# Editing an antibody Fv against a substrate-binding domain

The starting design is an antibody Fv modelled against a substrate-binding domain-containing protein from Pseudomonadota, possibly just one domain of it. All structures and binding outcomes here come from computation, and none has been measured.

Target: MKNIKLLGSAMLVSLALFSQSSLAKEYKIGASLLTQQHPFYIDLANAMKEEAKKDNVNLSVSIANQDLNKQLSDVEDFITKKVDAIIVSPVDSKGVQAAIIKADKAGIPVITVDVAAEGVPVVSHVATG

Starting design: VH: QVQLVQSGAEVKKPGASVKVSCKVSGYNAKYRAIHWVRQAPGKGLEWMGGFIPVLRLRIYAQKFQGRVTMTEDTSTDTAYMELSSLRSEDTAVYYCATSRIRRLFDTEFDPWGQGTLVTVSS VL: QSVVTQPPSVSAAPGQKVTISCSGSSSNIGALYVSWYQQLPGTAPKLLIYDNKRSSSGIPDRFSGSKSGTSATLGITGLQTGDEADYYCGTADAITFSAVFGGGTKLTVL

Structure prediction before any mutation:
């Protein structure tokens, strides 16, 4: 690469970066769900994925599989990635409190999903519009 | 605090559409959702759907799927509900309301807008 | 809504107590939280009770809520003529991902 062509490439890159910065921000959501074995959480994840297609949303879904340490790691990873929001289906409501507080201090809202999983019938469809 | 002010009453013919507005003040989208609830004359409350801005998530009641669209304009802090293919049974007062979203699917609706009467007649 | 039911009406004399029931299922009242609303004639609903607690200190302490299994109850003691209104329970349903209201209960103070 010669200096003159490198200079021209740098100018084009600067213009592209300026144009890119005026585009809509990608919105990032992290979800750490209690289990994949209950239809409710499958349907919730699918509804969020369908809505994400409409709104320039990057949705990352992790399954805690009822493992608290896995869920704490999920939340920490989402904080490090600077996601815009976190959804948590708590493995242990008290056990996740410190992670929720840490996310809140980082300015990242945490929404919990605490649904009694046993006894909820299988859901065949979730409407998102 | 949070206040919701809705657009005025409307009269529509069957087959038309209506778009009701809900201007929201004092609203923090990080921690609140907007819901639409209607009430036909002499009838009970009927949830139509909701929008959770922090999750970019819209959920419509199955009864209204395909006929309802809920949108927002963040530059004017205004939420909209549009109902298409109107029928006489869509005659109702349409409310917007907010909820907290500390827990997903919280039905803690407070406050409510004043309501918008939509009359569908030929 | 048909999936969450309330008695269509209740009545009692001033100063007495009344309860209003709200019956649902394991997918709604049994799994999620219950709210109660008062609707005076010609007005928007007003939140009274959420998760069995008064929504604010502005709600008189003679209003109370409880939940057991798939049923919830609104209690009103010391009835006043100003308590005549329609009362609704509300909850969410984990199958449909929807909010759902009971059919409403007209309270008459006689």
């Amino acid at each position: 690469m010669k200096n003159i062509k490198l200079l021209g490439s740098a100018m084009l890159v600067s213009l592209a970066l300026f144009s890119q910065s005026s585009l809509a921000k990608e919105y990032k959501i992290g979800a750490s769900l209690l289990t994949q074995q209950h239809p409710f959480y499958i349907d919730l994840a699918n509804a969020m994925k369908e809505e994400a297609k409409k709104d320039n949303v990057n949705l990352s879904v992790s399954i805690a599989n009822q493992d608290l340490n896995k869920q704490l790691s999920d939340v920490e990873d989402f904080i490090t990635k600077k996601v815009d929001a976190i959804i948590v289906s708590p493995v242990d409501s008290k056990g996740v409190q410190a992670a929720i507080i840490k996310a809140d201090k980082a300015g990242i809202p945490v929404i919990t999903v605490d649904v009694a999983a046993e006894g909820v019938p299988v859901v065949s469809h979730v409407a998102t519009g | 605090q949070v206040q919701l002010v809705q657009s005025g009453a409307e009269v529509k013919k069957p087959g038309a559409s209506v778009k009701v507005s809900c201007k929201v003040s004092g609203y923090n989208a990080k921690y609140r959702a907007i819901h639409w609830v209607r009430q036909a004359p002499g009838k009970g409350l009927e949830w139509m759907g909701g929008f959770i801005p922090v999750l970019r998530l819209r959920i419509y009641a199955q009864k209204f799927q395909g006929r309802v669209t809920m949108t927002e304009d963040t530059s004017t802090d205004t939420a909209y509900m549009e109902l298409s293919s109107l029928r006489s049974e869509d005659t109702a007062v349409y409310y917007c309301a907010t909820s907290r979203i500390r827990r997903l699917f919280d039905t803690e609706f407070d406050p409510w807008g004043q309501g918008t009467l939509v009359t569908v007649s030929s | 809504q048909s999936v969450v039911t309330q008695p269509p009406s209740v009545s009692a004399a001033p100063g007495q107590k009344v309860t209003i029931s709200c019956s649902g299922s394991s997918s709604n009242i049994g799994a999620l939280y219950v709210s109660w609303y008062q609707q005076l004639p010609g007005t928007a609903p007003k939140l009274l009770i959420y998760d069995n607690k008064r929504s604010s200190s502005g709600i008189p302490d003679r209003f109370s809520g409880s939940k057991s299994g798939t049923s919830a109850t609104l209690g009103i003691t010391g009835l006043q003529t100003g308590d005549e209104a329609d009362y609704y329970c509300g909850t969410a349903d984990a199958i449909t991902f929807s909010a759902v209201f009971g059919g409403g209960t007209k309270l008459t103070v006689l």

Residues are numbered sequentially along each chain, not by an antibody scheme. In CDR-H2, heavy-chain V54 and L55 cover a hydrophobic patch that includes the target's I87, P109 and I111, while heavy-chain R58 forms salt bridges with target E51 and D55. In CDR-H3, heavy-chain R102 and L104 hydrogen-bond through their backbones to target T112. Heavy-chain F105 and light-chain F97 rest on the target helix bearing F40 and L44.

Each round edits the parent sequence, the best design so far.

## Round 1

Heavy-chain L57F, R102Y, R103I and L104F together are predicted to bind far worse. In the parent, heavy-chain L57 lies against target E51, and heavy-chain L104 fits among target L44, I111 and V113. Aromatic rings may crowd these sites, but the variant cannot be placed reliably, so the cause is uncertain. The parent stays.

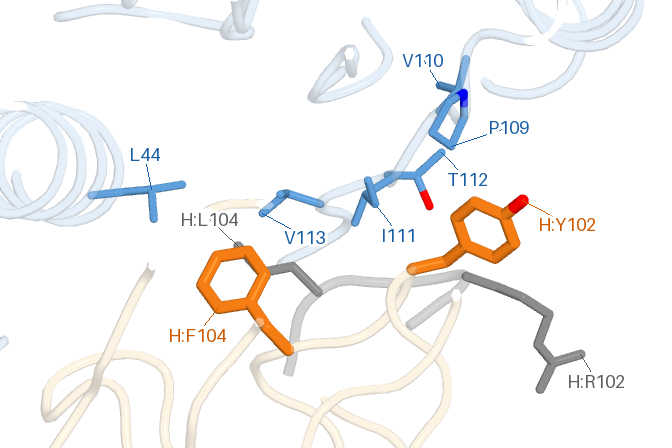
Heavy-chain R102Y and L104F are overlaid on the parent's pose near target L44, I111 and T112, with old side chains gray, new ones orange and target residues blue. These views use one predicted model apiece and draw its polar contacts as dashes; the text goes by what most predictions agree on, which may be fewer bonds.

## Round 2

With heavy-chain K30R, R56V and R103D plus light-chain L32T, predicted affinity is much lower, and the edits are dropped. The parent's heavy-chain K30 contacts target G107 and P109, and its R56 spans target Y27, D55 and V57. Valine may be too short to replace that arginine, though there is no dependable pose to confirm this.

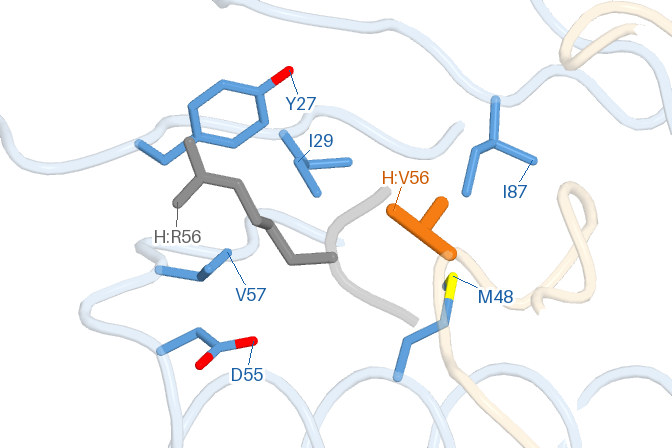
Heavy-chain R56V is overlaid on the parent's pose beside target Y27, D55 and V57.

## Round 3

Heavy-chain V54L and L57H with light-chain A31R and A94M are predicted to weaken binding greatly. Heavy-chain V54 had nestled against target A85 and P109, and light-chain A94 against target F40 and V120. The new binding geometry is unresolved, so contacts cannot single out a cause. None of the edits is kept.

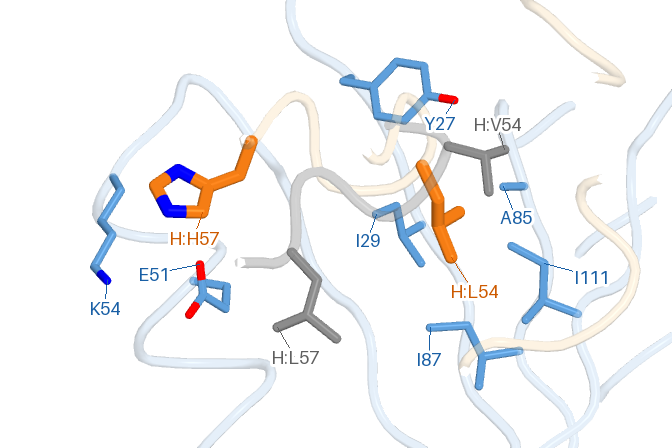
Heavy-chain V54L and L57H appear with target E51, A85 and I87.

## Round 4

Heavy-chain R32Y with light-chain A94I, I95E and F97L has a positive predicted effect, and all four enter the parent sequence. Light-chain I94 and L97 still cover target F40, although packing from the edited positions onto target L44, V120 and P121 is lost. Heavy-chain position 32 makes no lasting contact before or after.

Elsewhere, light-chain A31 gains a backbone hydrogen bond with target A116, and heavy-chain R58 gains one with target E51, while heavy-chain K30 loses its bond to target G107. The loops may settle more favorably overall, but no single edit can take the credit.

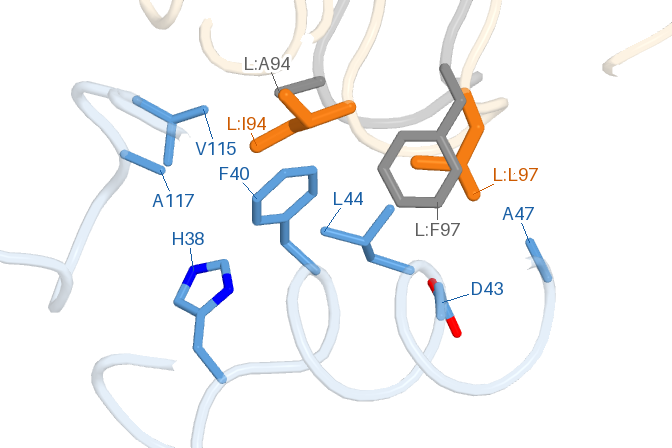
Light-chain F97L and A94I appear with target F40, D43, L44 and V115.

## Round 5

Heavy-chain I101V alone is predicted to bind better and is carried forward. In the current parent, isoleucine only grazes target I111, whereas valine packs against it. Both are hydrophobic and branched near the backbone, so the shorter side chain probably fits more easily beside this target strand.

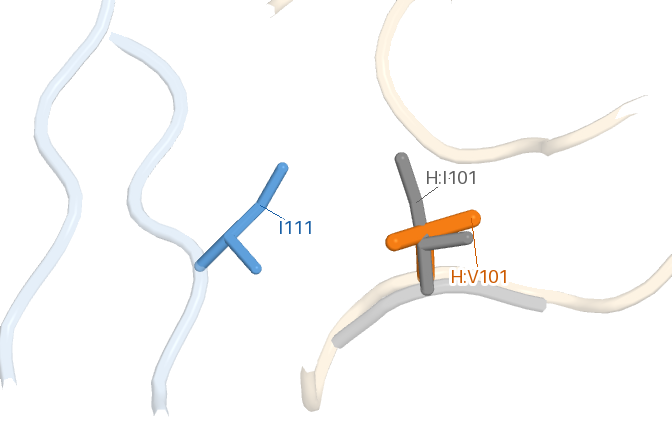
Heavy-chain I101V is shown beside target I111.

## Round 6

Predicted affinity is higher with heavy-chain I52V and E108D, and both are kept. Heavy-chain position 52 skims target I111 with either side chain, and position 108 of the same chain has no stable contact. Each edit removes a carbon while preserving chemical character, but the contacts do not explain the gain.

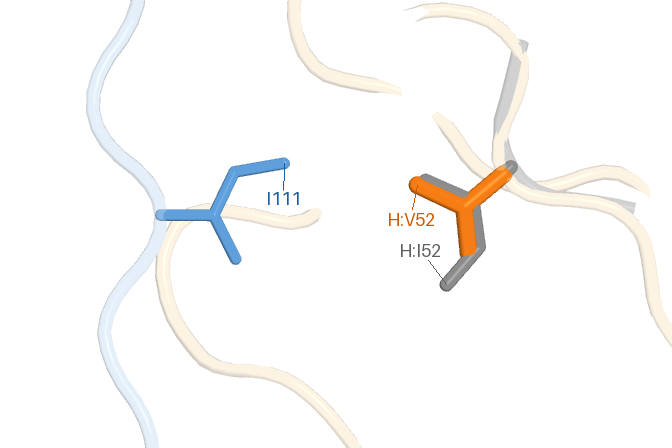
Heavy-chain I52V is shown near target I111.

## Round 7

Heavy-chain L57N and light-chain L32H are predicted to bind much worse, so the parent stands. The asparagine stays against target E51 but loses leucine's contact with target M48. The histidine gives up packing on target V115. Both edits put polar groups where leucine met a nonpolar side chain, a plausible source of the loss.

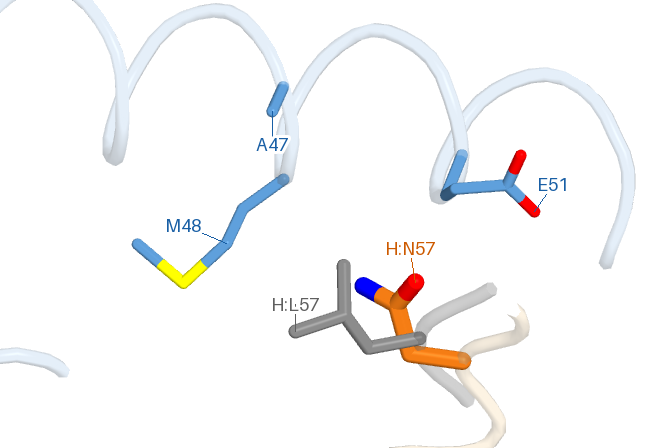
Heavy-chain L57N appears with target A47, M48 and E51.

## Round 8

Light-chain Y33R leaves predicted affinity about the same and is not adopted. Tyrosine has no persistent target contact, while arginine hydrogen-bonds to the backbone of target D114. Meanwhile, heavy-chain L57 loses its packing on target E51. A new hydrogen bond may bring little when its partners must first give up bonds to water.

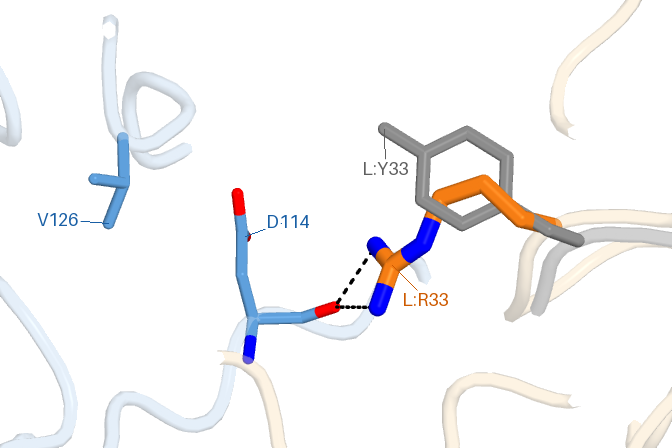
Light-chain Y33R is shown with target D114 and V126.

## Round 9

The predicted effect of heavy-chain R102E is roughly neutral, and the parent keeps arginine. Glutamate preserves the hydrogen bonds to target T112. Because these come from the antibody's backbone, the side chain's charge probably matters little here. The bond from heavy-chain Y31 to the backbone of target V110 disappears without evident net cost.

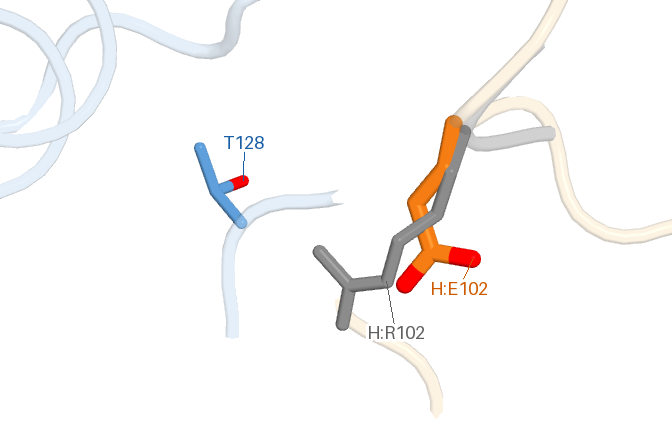
Heavy-chain R102E is shown with target T128.

## Round 10

Heavy-chain L55K with light-chain G30A is predicted to weaken binding sharply and is discarded. The parent's heavy-chain L55 sits on target I87 and I111, while light-chain G30 only brushes target A116. Burying a charged lysine among isoleucines is likely costly, but the edits are not separated and the variant has no reliable pose.

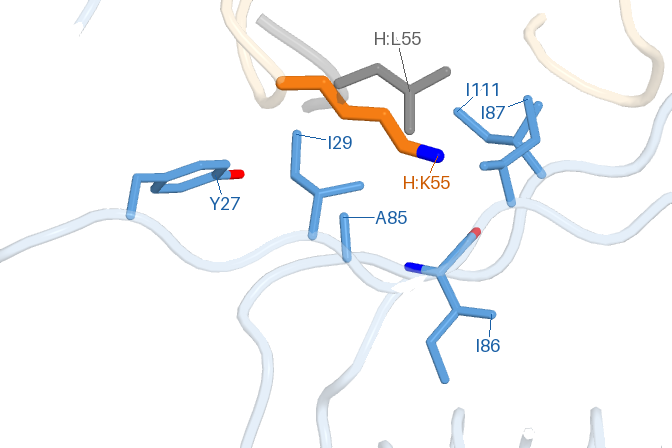
Heavy-chain L55K is overlaid on the parent's pose near target I29, I87 and I111.

## Round 11

Heavy-chain V52I and P53S with light-chain Y33A and I94A give far lower predicted affinity, leaving the parent unchanged. Light-chain A94 still reaches target F40 but no longer target V115, which also loses its contact with light-chain L32. Uncovering that valine may contribute. The other edited sites touch the target little or not at all, though replacing proline could loosen CDR-H2.

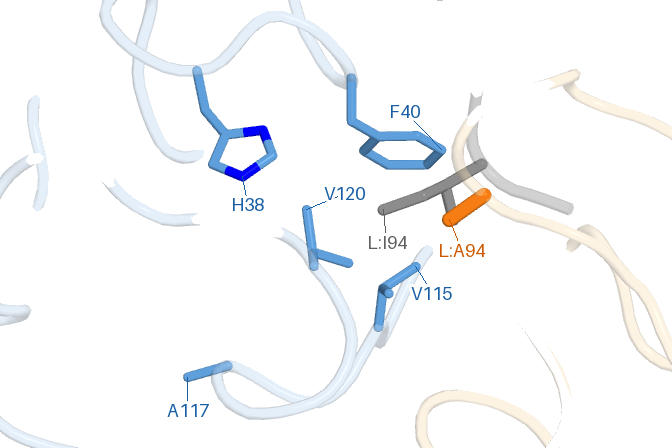
Light-chain I94A appears with target F40, V115 and V120.

## Round 12

For heavy-chain R58N and light-chain A31K, the predicted effect is strongly negative, and neither is kept. Light-chain K31 preserves the backbone bond with target A116. The short, neutral asparagine, however, loses arginine's salt bridges to target E51 and D55, which makes it the likelier cause.

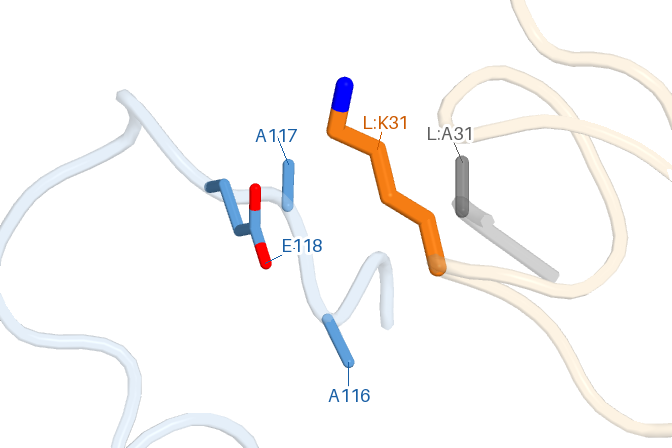
Light-chain A31K is shown beside target A116, A117 and E118.

## Round 13

Heavy-chain R56H and V101A are predicted to strengthen binding and join the parent sequence. Histidine keeps arginine's contacts with target Y27 and V57, and adds packing and a hydrogen bond to target D55. Alanine retains only a glancing contact with target I111, and heavy-chain R58 loses its packing and backbone bond to target E51 while keeping its salt bridges. The compact polar ring appears to suit this partly acidic site, although the smaller alanine may also help.

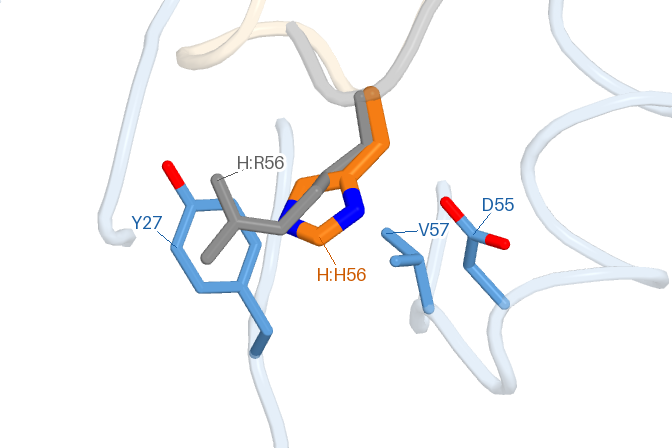
Heavy-chain R56H appears with target Y27, D55 and V57.

## Round 14

A variant with heavy-chain H56F and R102H plus light-chain A31I and E95R is predicted to bind far worse and is set aside. Phenylalanine covers the same target residues as heavy-chain H56 but cannot hydrogen-bond to target D55. The backbone bonds to target T112 and A116 survive, and light-chain position 95 remains peripheral. The missing polar contact may matter, but it is unlikely to be the whole explanation, since earlier parents also lack it.

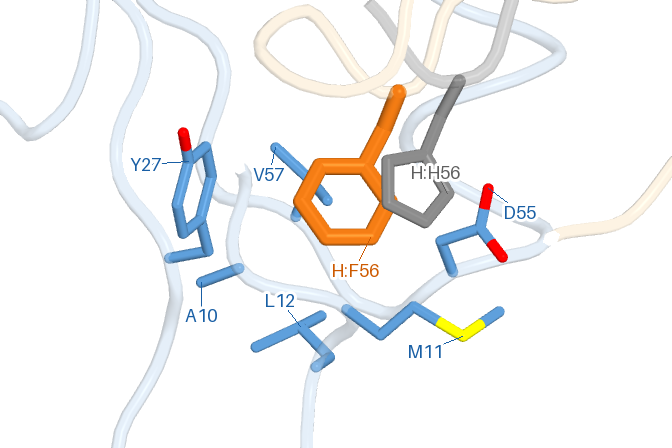
Heavy-chain H56F is shown among target Y27, D55 and V57.

## Round 15

Predicted affinity is much lower with heavy-chain R58K, R103T and L104M plus light-chain G30L, so the parent is retained. Lysine lies against target E51 but, despite its charge, forms neither of arginine's salt bridges. Methionine keeps the backbone bond to target T112 and reaches target L44, which heavy-chain F105 now leaves. The other two sites make only light contact. As in round 12, the lost salt bridges are a reasonable suspect.

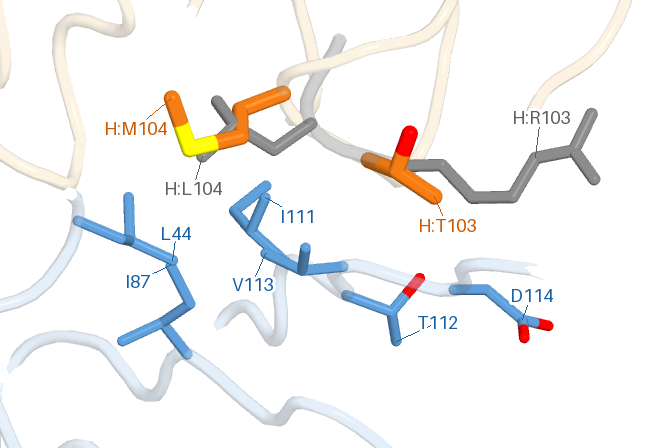
Heavy-chain L104M and R103T appear with target L44, I111, T112 and V113.

## Round 16

Heavy-chain V54I and L55P have a large negative predicted effect and are not carried forward. Isoleucine loses valine's backbone bond to target Y27 and its packing on target P109. Proline gives up leucine's hold on target I87 and I111, and the antibody shifts on the target. Proline's constrained backbone may reshape the loop tip, though the bulkier isoleucine could contribute too.

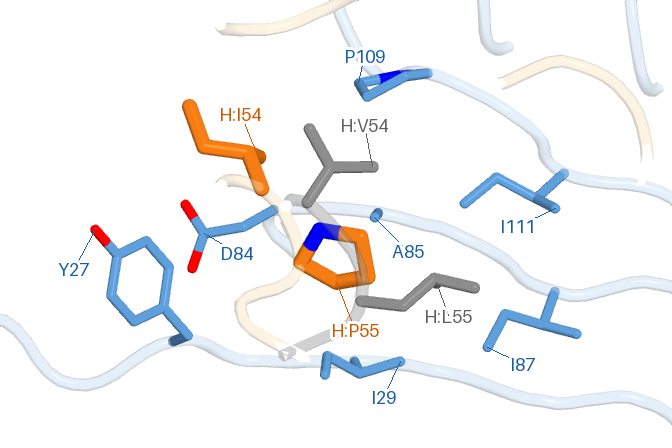
Heavy-chain V54I and L55P are shown with target Y27, I87, P109 and I111.

## The resulting design

The best design is the one from round 13, which is predicted to bind far better than the start and has a confidently modelled interface. It carries heavy-chain R32Y, I52V, R56H, I101A and E108D, and light-chain A94I, I95E and F97L.

Final design: VH: QVQLVQSGAEVKKPGASVKVSCKVSGYNAKYYAIHWVRQAPGKGLEWMGGFVPVLHLRIYAQKFQGRVTMTEDTSTDTAYMELSSLRSEDTAVYYCATSRARRLFDTDFDPWGQGTLVTVSS VL: QSVVTQPPSVSAAPGQKVTISCSGSSSNIGALYVSWYQQLPGTAPKLLIYDNKRSSSGIPDRFSGSKSGTSATLGITGLQTGDEADYYCGTADIETLSAVFGGGTKLTVL

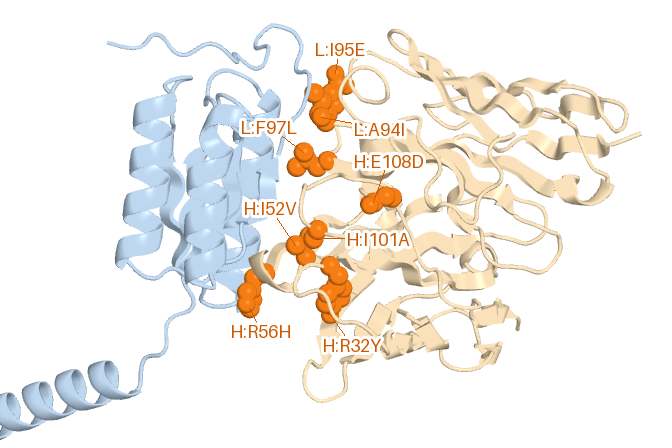
The whole final complex shows the target in pale blue and the antibody in pale orange, with side chains that differ from the start as orange spheres.

## What this target wants from a binder

The predictions favor a CDR-H2 that matches both hydrophobic and acidic surfaces. Heavy-chain V54, L55 and L57 supply aliphatic side chains for target P109, I87, I111 and M48. Beside them, heavy-chain H56 offers a ring that hydrogen-bonds to target D55, and heavy-chain R58 bridges target E51 and D55.

In CDR-H3, they favor backbone pairing from heavy-chain positions 102 and 104 to target T112, a small side chain at heavy-chain position 101, and heavy-chain F105 over target F40 and L44. Light-chain L32, I94 and L97 provide nonpolar cover around target F40 and V115, while the backbone of light-chain A31 pairs with target A116.

The predictions disfavor variants that put charge or proline at heavy-chain position 55, replace heavy-chain R58, or make the hydrophobic contacts with target M48 and V115 polar or too short. These warnings come from combined edits, so each is an inference. In the single-edit rounds, a closer nonpolar fit raises predicted affinity, while an added hydrogen bond or a reversed charge leaves it about the same.